Client: Which surface of the target does this minibinder cover?

Consultant: A mostly helical patch on an SGNH hydrolase-type esterase domain-containing protein from Alphaproteobacteria, where hydrophobic side chains lie among charged ones. All structures and binding outcomes here are computed, not measured in a laboratory.

Client: The target sequence is: MKIGFFGDSFTAGIGDPEGKGWAGRLCDAEGHTHVNFGVPGDTSEGVMARWQAEAEGHGFDRLVFMVGSNDALLNEHRRVTINEVNRLKNAKAIMVGARAMAPTLFISALPVADDGPASGRIGDMARQMGMIARINRVAYVDICAEVAASSVWRDEAMANDGAHPGAGGYRLVADLIAANPVWQGFIQA

The starting binder is: MTEEERRALREKNRAVVRLFFSGDDMTEEEVDRAVEEYERRAKGKSYAEQIEIIEELIEEAEQ

Predicted structure:
Amino acid sequence: MKIGFFGDSFTAGIGDPEGKGWAGRLCDAEGHTHVNFGVPGDTSEGVMARWQAEAEGHGFDRLVFMVGSNDALLNEHRRVTINEVNRLKNAKAIMVGARAMAPTLFISALPVADDGPASGRIGDMARQMGMIARINRVAYVDICAEVAASSVWRDEAMANDGAHPGAGGYRLVADLIAANPVWQGFIQA
Amino acid sequence: MTEEERRALREKNRAVVRLFFSGDDMTEEEVDRAVEEYERRAKGKSYAEQIEIIEELIEEAEQ
Repeated sequence: MKIGFFGDSFTAGIGDPEGKGWAGRLCDAEGHTHVNFGVPGDTSEGVMARWQAEAEGHGFDRLVFMVGSNDALLNEHRRVTINEVNRLKNAKAIMVGARAMAPTLFISALPVADDGPASGRIGDMARQMGMIARINRVAYVDICAEVAASSVWRDEAMANDGAHPGAGGYRLVADLIAANPVWQGFIQA
Repeated sequence: MTEEERRALREKNRAVVRLFFSGDDMTEEEVDRAVEEYERRAKGKSYAEQIEIIEELIEEAEQ
């Protein structure tokens, strides 16, 4: 399969000394080719604005999105960067557009190890994100709780910059996705 | 919770319900009915219970 991956720094694999992140590890293990469009710092708004132009002309067999971690951070006014309603609105807009191009999957946003309140907001959205994906006929993999519970994820992120893990954390994410039946069905030709 | 806060939460959840149902598969009349039914069921409920009600409405619409 040729897969396009979209998201933020977690999709880009920031912090991974091997430079693969979870997307590269997942594709290497399963024999897919891919292009990684992760942009550090992006919100659902940023991904919504760029993904279609980035995806066009590649002939992707599958599109995969992971967005929302940066949406849940507080801005300089002590308010979430993208509120819950707009986060769902942005995700829906991506889902409708992306499924018209190719079979599409969303993965739950990942927790930020040094920001418990933001991680809580990310986890609170996971059920609603799954509901909006279902209504829009987009596959959804929710791994947020498993990643949040992982000492490997947390300890690597805290040893680095508080947010981004190393090889162990990204391998965990890749392994959780690969083991998920929704992913397994999604990637079947 | 103040009355203003309670109203703001209801308006947010109303917007979320409308967002879940606005699309190819639903008429505006069907969306309006889902929002009205949500408001009826969600009165006096906790945030967690309100999210469960939204999911129930989605499941019913899929029947």

Consultant: The binder has 63 residues, and its first and third helices face the patch. Every residue we name with a number above 63 is the target's, and the rest are the binder's. Each design is built on the best so far, the reference, and compared with it.

Client: In the starting design, K12 forms a salt bridge with target E84, and I51 rests against R127 and Q128. Does K12Y+I51V improve binding?

Consultant: No, predicted binding is far worse, and the binder has no reliable placement. Losing the charge opposite E84 could be responsible, as could shortening I51.

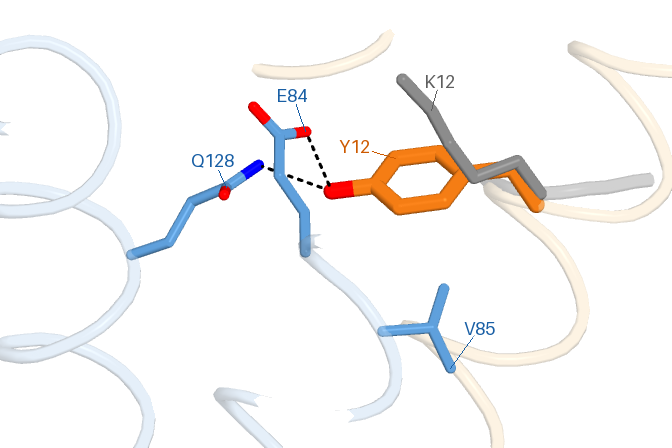
K12Y near target E84, V85 and Q128, with the old side chain gray, the new one orange and target residues blue. In every panel, a dashed line is a polar contact in that particular model; some don't hold up in repeat predictions, and the text doesn't count them.

Client: E55, in helix 3, pairs with target R127 and touches M131. How would you describe the impact of E55P?

Consultant: Strongly negative, according to the prediction. No convincing complex emerges. Proline removes the charge and lacks the backbone NH that a helix needs, so it may also distort helix 3.

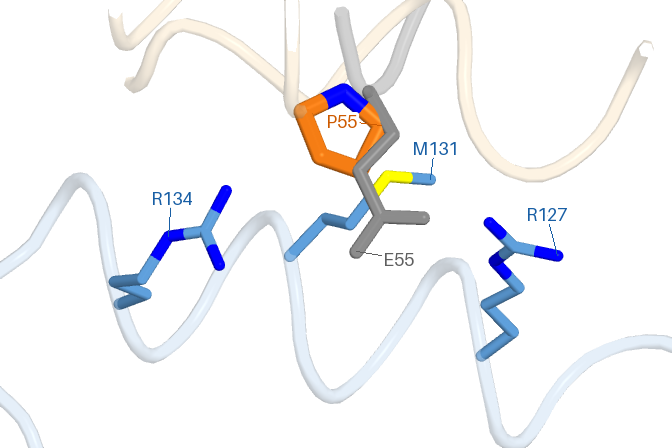
E55P laid onto the earlier design's pose, with target R127 and M131.

Client: On either side of E55, I54 grazes target M131, while I58 lies against M131 and I135. Is I54L+E55Y+I58L better, worse or a tie?

Consultant: Worse by a wide computed margin, with no dependable binding mode. Losing the R127 salt bridge is a plausible cause, though either leucine might also fit poorly.

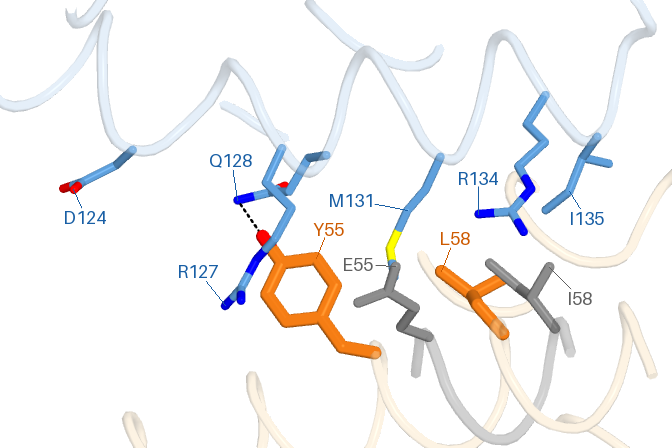
E55Y+I58L with target D124, R127, Q128, M131, R134 and I135.

Client: L19, in helix 1, sits among target L88, K89 and I132 and has a backbone hydrogen bond to K92. Can you tell me whether L19F+E55H, which also replaces R127's partner, damages the interface?

Consultant: Yes, binding is predicted to suffer badly, and the binder's position becomes uncertain. Phenylalanine may crowd its site, and histidine cannot supply glutamate's negative charge.

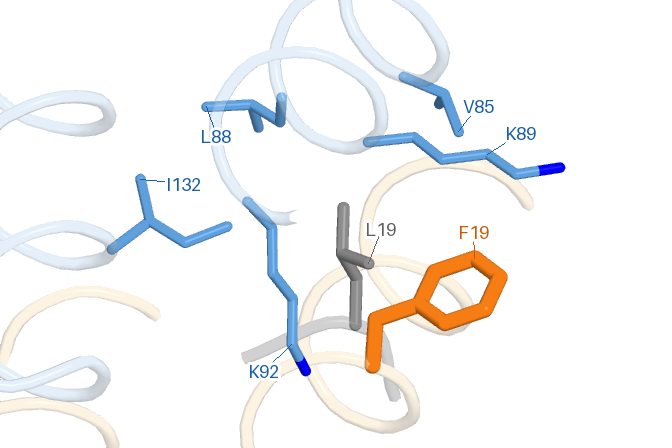
L19F laid onto the earlier design's pose, with target V85, L88, K89, K92 and I132.

Client: A15, also in helix 1, touches target V85. Following A15Y, how does the binder compare with the reference?

Consultant: It is predicted to bind far worse, with no trustworthy arrangement on the target. This single edit suggests that the helix passes too close to V85 to accommodate a large ring.

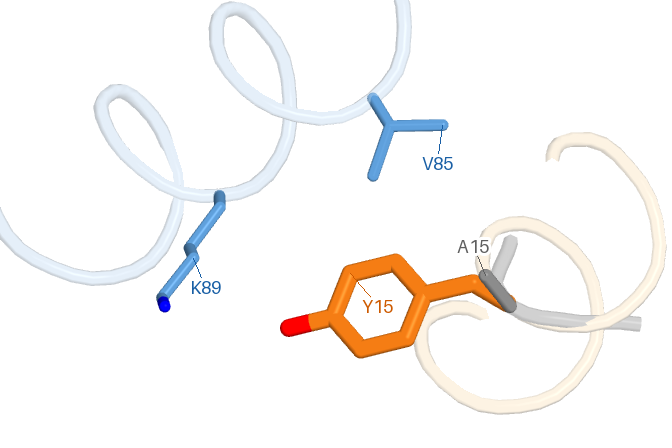
A15Y with target V85 and K89.

Client: F20, in helix 1, contacts target Q128, M131 and I132. A48 has no steady partner, and I58 meets M131 and I135. Does F20I+A48G+I58F improve binding?

Consultant: No, it's predicted to be roughly neutral, so the starting design stays. I20 keeps M131 and I132, and F58 meets M131 and R134. Y47 moves its hydrogen bond from Q128 to D124, I51 leaves Q128, and L19 loses its bond to K92. Gains and losses may cancel.

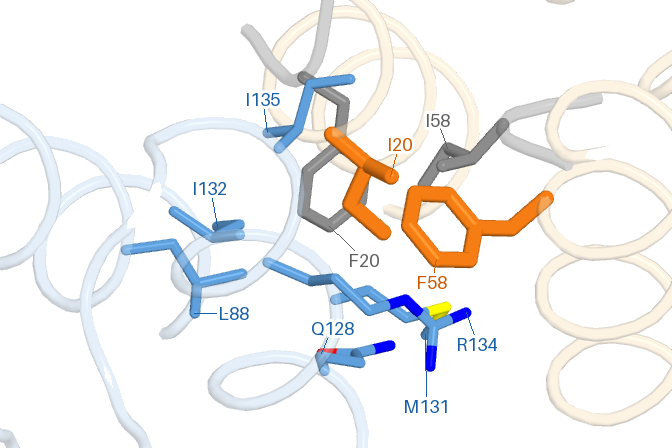
F20I+I58F with target L88, Q128, M131, I132, R134 and I135.

Client: In helix 3, Y47 hydrogen-bonds to target Q128, and E52 only brushes R127. How would you describe the impact of Y47R+E52D?

Consultant: Negligible in the prediction, so neither edit is kept. R47 forms a salt bridge with E84, and D52 with R127. However, V16 leaves L88, and L19 and S22 lose their backbone bonds to K92, which perhaps offsets the new charge pairs.

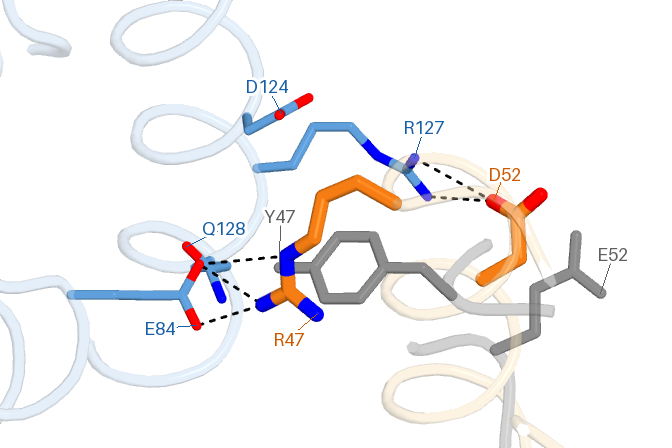
Y47R+E52D with target E84, D124, R127 and Q128.

Client: F20 and I58 both lean on target M131 and its neighbours, while I54 hardly reaches it. Would you tag F20I+I54Q+I58F as better, worse or a tie?

Consultant: Better, as modelled, and it becomes the reference. I20 retains Q128, M131 and I132, Q54 hydrogen-bonds to Q128 in place of Y47, and F58 spans M131, R134 and I135. E59 gains a salt bridge with R134. F20I+I58F only tied alongside A48G, so the difference may come from adding Q54, keeping the helix-friendly A48, or both.

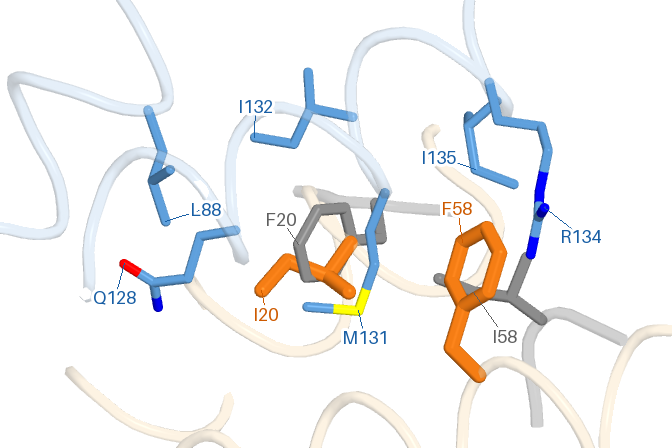
F20I+I58F with target L88, Q128, M131, I132, R134 and I135.

Client: I51 now touches target D124, R127 and Q128, F58 covers M131, R134 and I135, and E28 in helix 2 has no steady contact. Does E28P+I51A+F58I damage the interface?

Consultant: Yes, predicted binding falls sharply. I58 keeps the same partners, but A51 reaches only R127, I20 loses I132, and Q54 switches from Q128 to R127. Thinner packing at position 51 may matter, or P28 may disturb the fold without engaging the target.

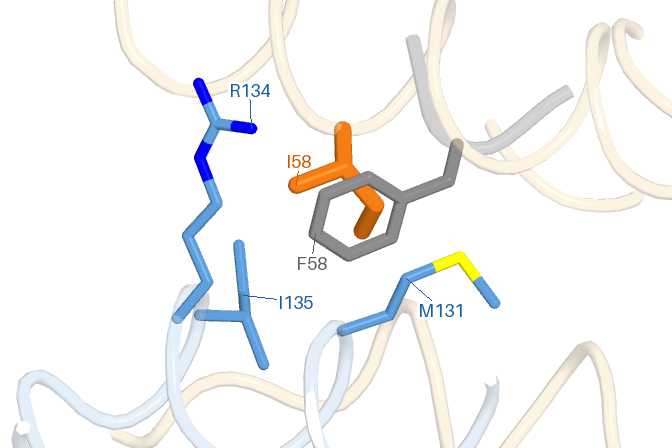
F58I with target M131, R134 and I135.

Client: E55 lies against target R127 and M131 and still pairs with the arginine's charge. How does the binder compare following E55L?

Consultant: It is expected to bind worse than the reference. Leucine touches both residues but cannot form the salt bridge, and E52 pairs with R127 instead. This suggests that the charge is valuable specifically at position 55.

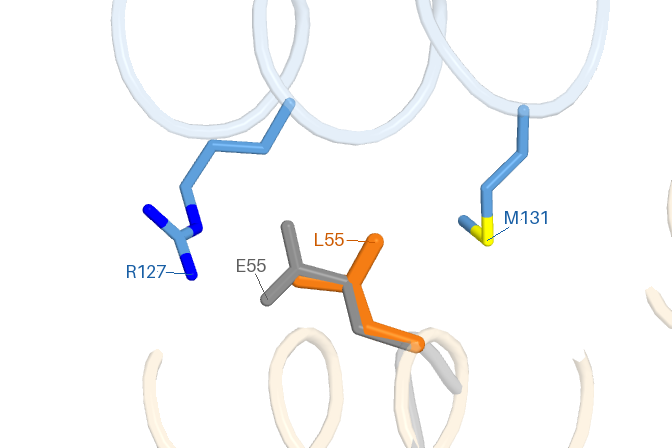
E55L with target R127 and M131.

Client: I20 meets target Q128, M131 and I132, F58 meets M131, R134 and I135, and E62 pairs with R134. Does I20W+F58Y+E62D improve binding?

Consultant: No, it makes predicted binding much worse, leaving no credible docked structure. Tryptophan may be too bulky, tyrosine's hydroxyl poorly accommodated, or aspartate too short. These possibilities can't be separated here.

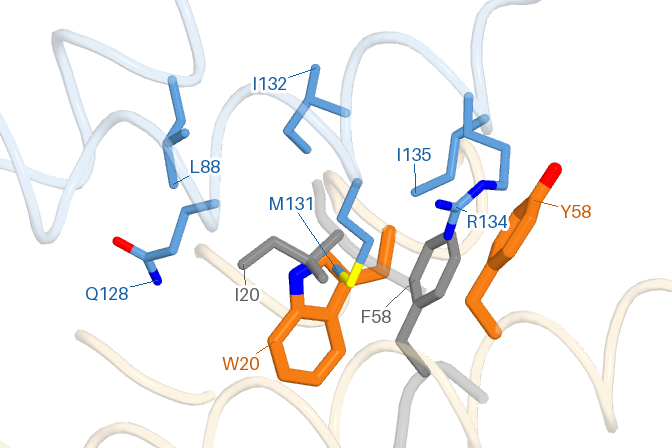
I20W+F58Y with target L88, Q128, M131, I132, R134 and I135.

Client: E52 skims target R127, while E55 forms the salt bridge with it. What is the impact of E52F+E55R?

Consultant: Very negative, the prediction says, and the binding geometry is unresolved. Removing both acids and placing a positive charge beside R127 probably turns attraction into repulsion.

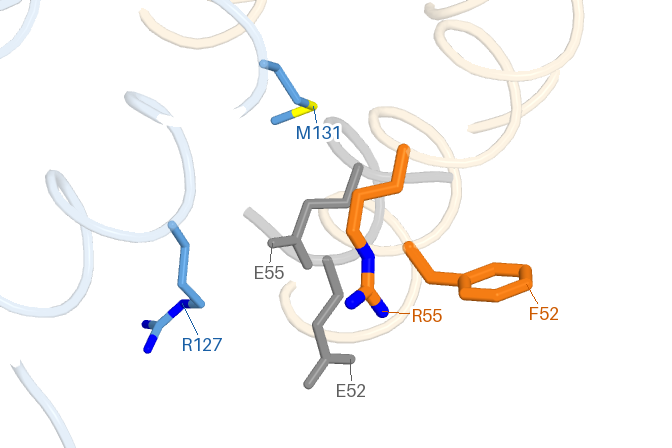
E52F+E55R with target R127 and M131.

Client: I51 nestles against target D124, R127 and Q128, and E62 bridges to R134. Which tag fits I51D+E62Y: better, worse or tie?

Consultant: Worse, with a large predicted loss. D51 gains a salt bridge with R127 but sits near the similarly charged D124. Y62 trades the R134 bridge for contact with I135, and Q54 loses its bond to Q128. Repulsion and lost polar contacts plausibly outweigh the gains.

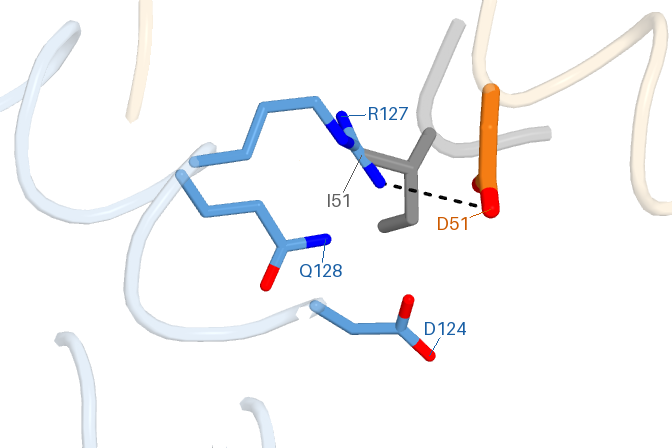
I51D with target D124, R127 and Q128.

Client: In this reference, Y47 hydrogen-bonds to target E84 and touches D124, while K43, in a loop, has no steady partner. Can you tell me whether K43E+Y47K harms the interface?

Consultant: No, it is predicted to benefit binding, and both edits enter the reference. K47 forms a salt bridge with E84, E62 settles against R134, and E43 stays free of the target. The new charge pair is a tempting explanation, but R47 also made it in a design that only tied. Lysine's fit, the surrounding edits or K43E may contribute.

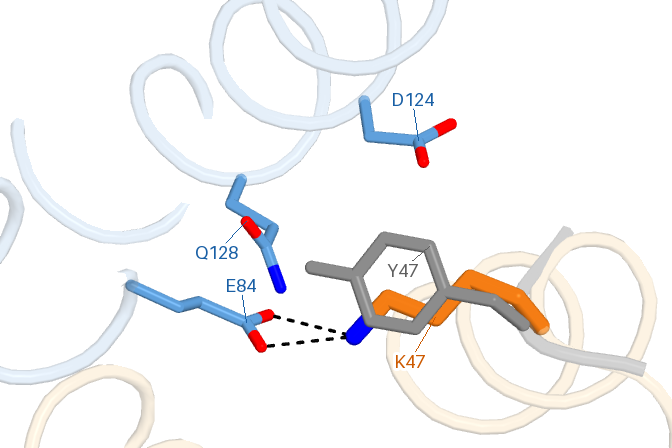
Y47K with target E84, D124 and Q128.

Client: Loop residue D24 forms salt bridges with target R99 and R137. Following D24F, how does the binder compare?

Consultant: It binds comparably in the model, so D24 stays. F24 lies against I135 and S22 gains a hydrogen bond to K92, while V16, L19 and I20 each lose some packing. The new hydrophobic contact may compensate for the lost salt bridges.

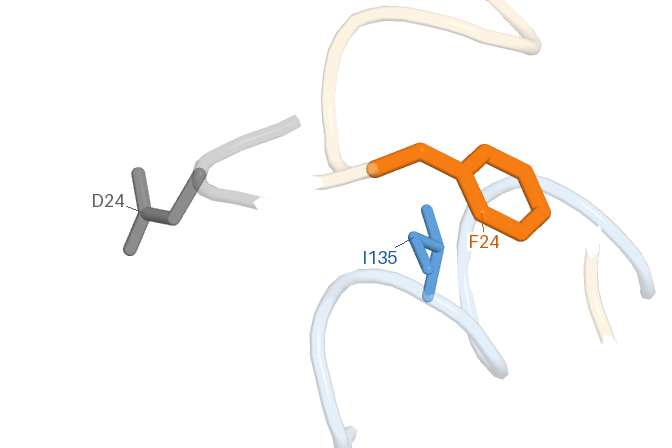
D24F with target I135, the old binder laid onto the new pose.

Client: Nearby S22 has a backbone hydrogen bond to target K92, and F58 covers M131, R134 and I135. Does S22W+F58E improve binding?

Consultant: No, computed binding is far worse. W22 merely grazes I135. E58 keeps M131 and pairs with R134 but leaves I135, while D24 loses R99 and M26 loses I135. A displaced loop, reduced hydrophobic cover or both could explain it.

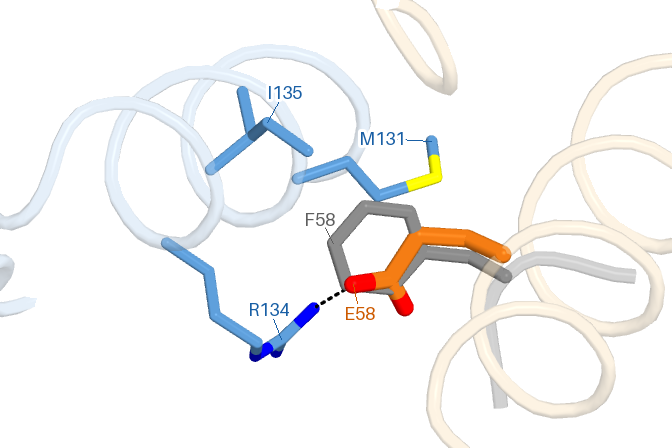
F58E with target M131, R134 and I135.

Client: L19 currently contacts target V85, L88 and K89. How would you describe the impact of L19I?

Consultant: Positive, by prediction, and the edit is kept. I19 holds those partners and adds K92 and I132, although V16 loses L88. The two side chains are the same size, so branching nearer the backbone probably suits this site better.

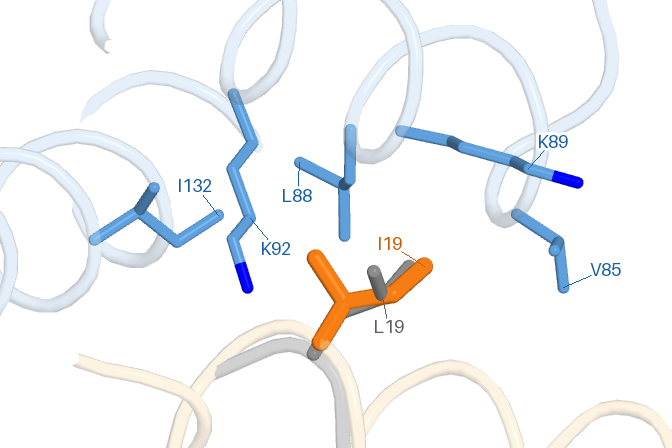
L19I with target V85, L88, K89, K92 and I132.

Client: Which design is best overall?

Consultant: That one, carrying L19I+F20I+K43E+Y47K+I54Q+I58F. It has a confidently modelled interface and is predicted to bind far better than the start. Its sequence is: MTEEERRALREKNRAVVRIIFSGDDMTEEEVDRAVEEYERRAEGKSKAEQIEIQEELFEEAEQ

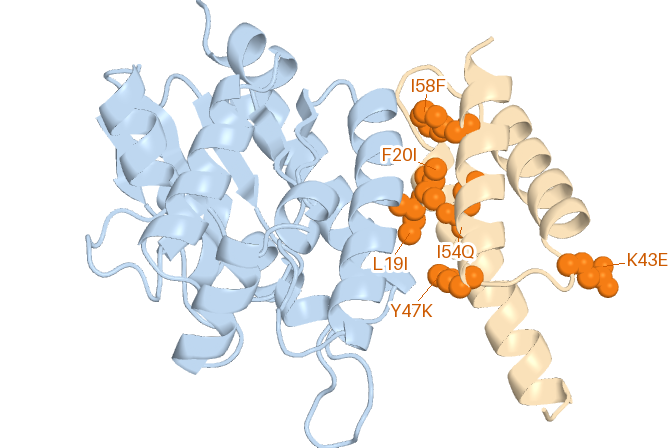
The final complex, with the target pale blue, the binder pale orange and side chains that differ from the start as orange spheres.

Client: So what does this target want from a binder?

Consultant: The predictions favor a closely fitted hydrophobic centre. That means a small A15 against target V85, I19 between L88 and I132, I20 against M131 and I132, I51 along D124, R127 and Q128, and F58 over M131 and I135.

Around it, they favor matched polar partners: K12 and K47 for target E84, Q54 for Q128, E55 for R127, and E59 and E62 for R134. D24 appears more replaceable. Single edits support the choices at positions 15, 19 and 55, while the others rest on combined edits or modelled contacts.

They argue against a large ring at position 15 and against giving up the acid at 55. Less directly, they discourage proline within the helices, very bulky replacements at 19, 20 or 22, a smaller residue at 51, and acids at 51 or 58, even where those make a new salt bridge.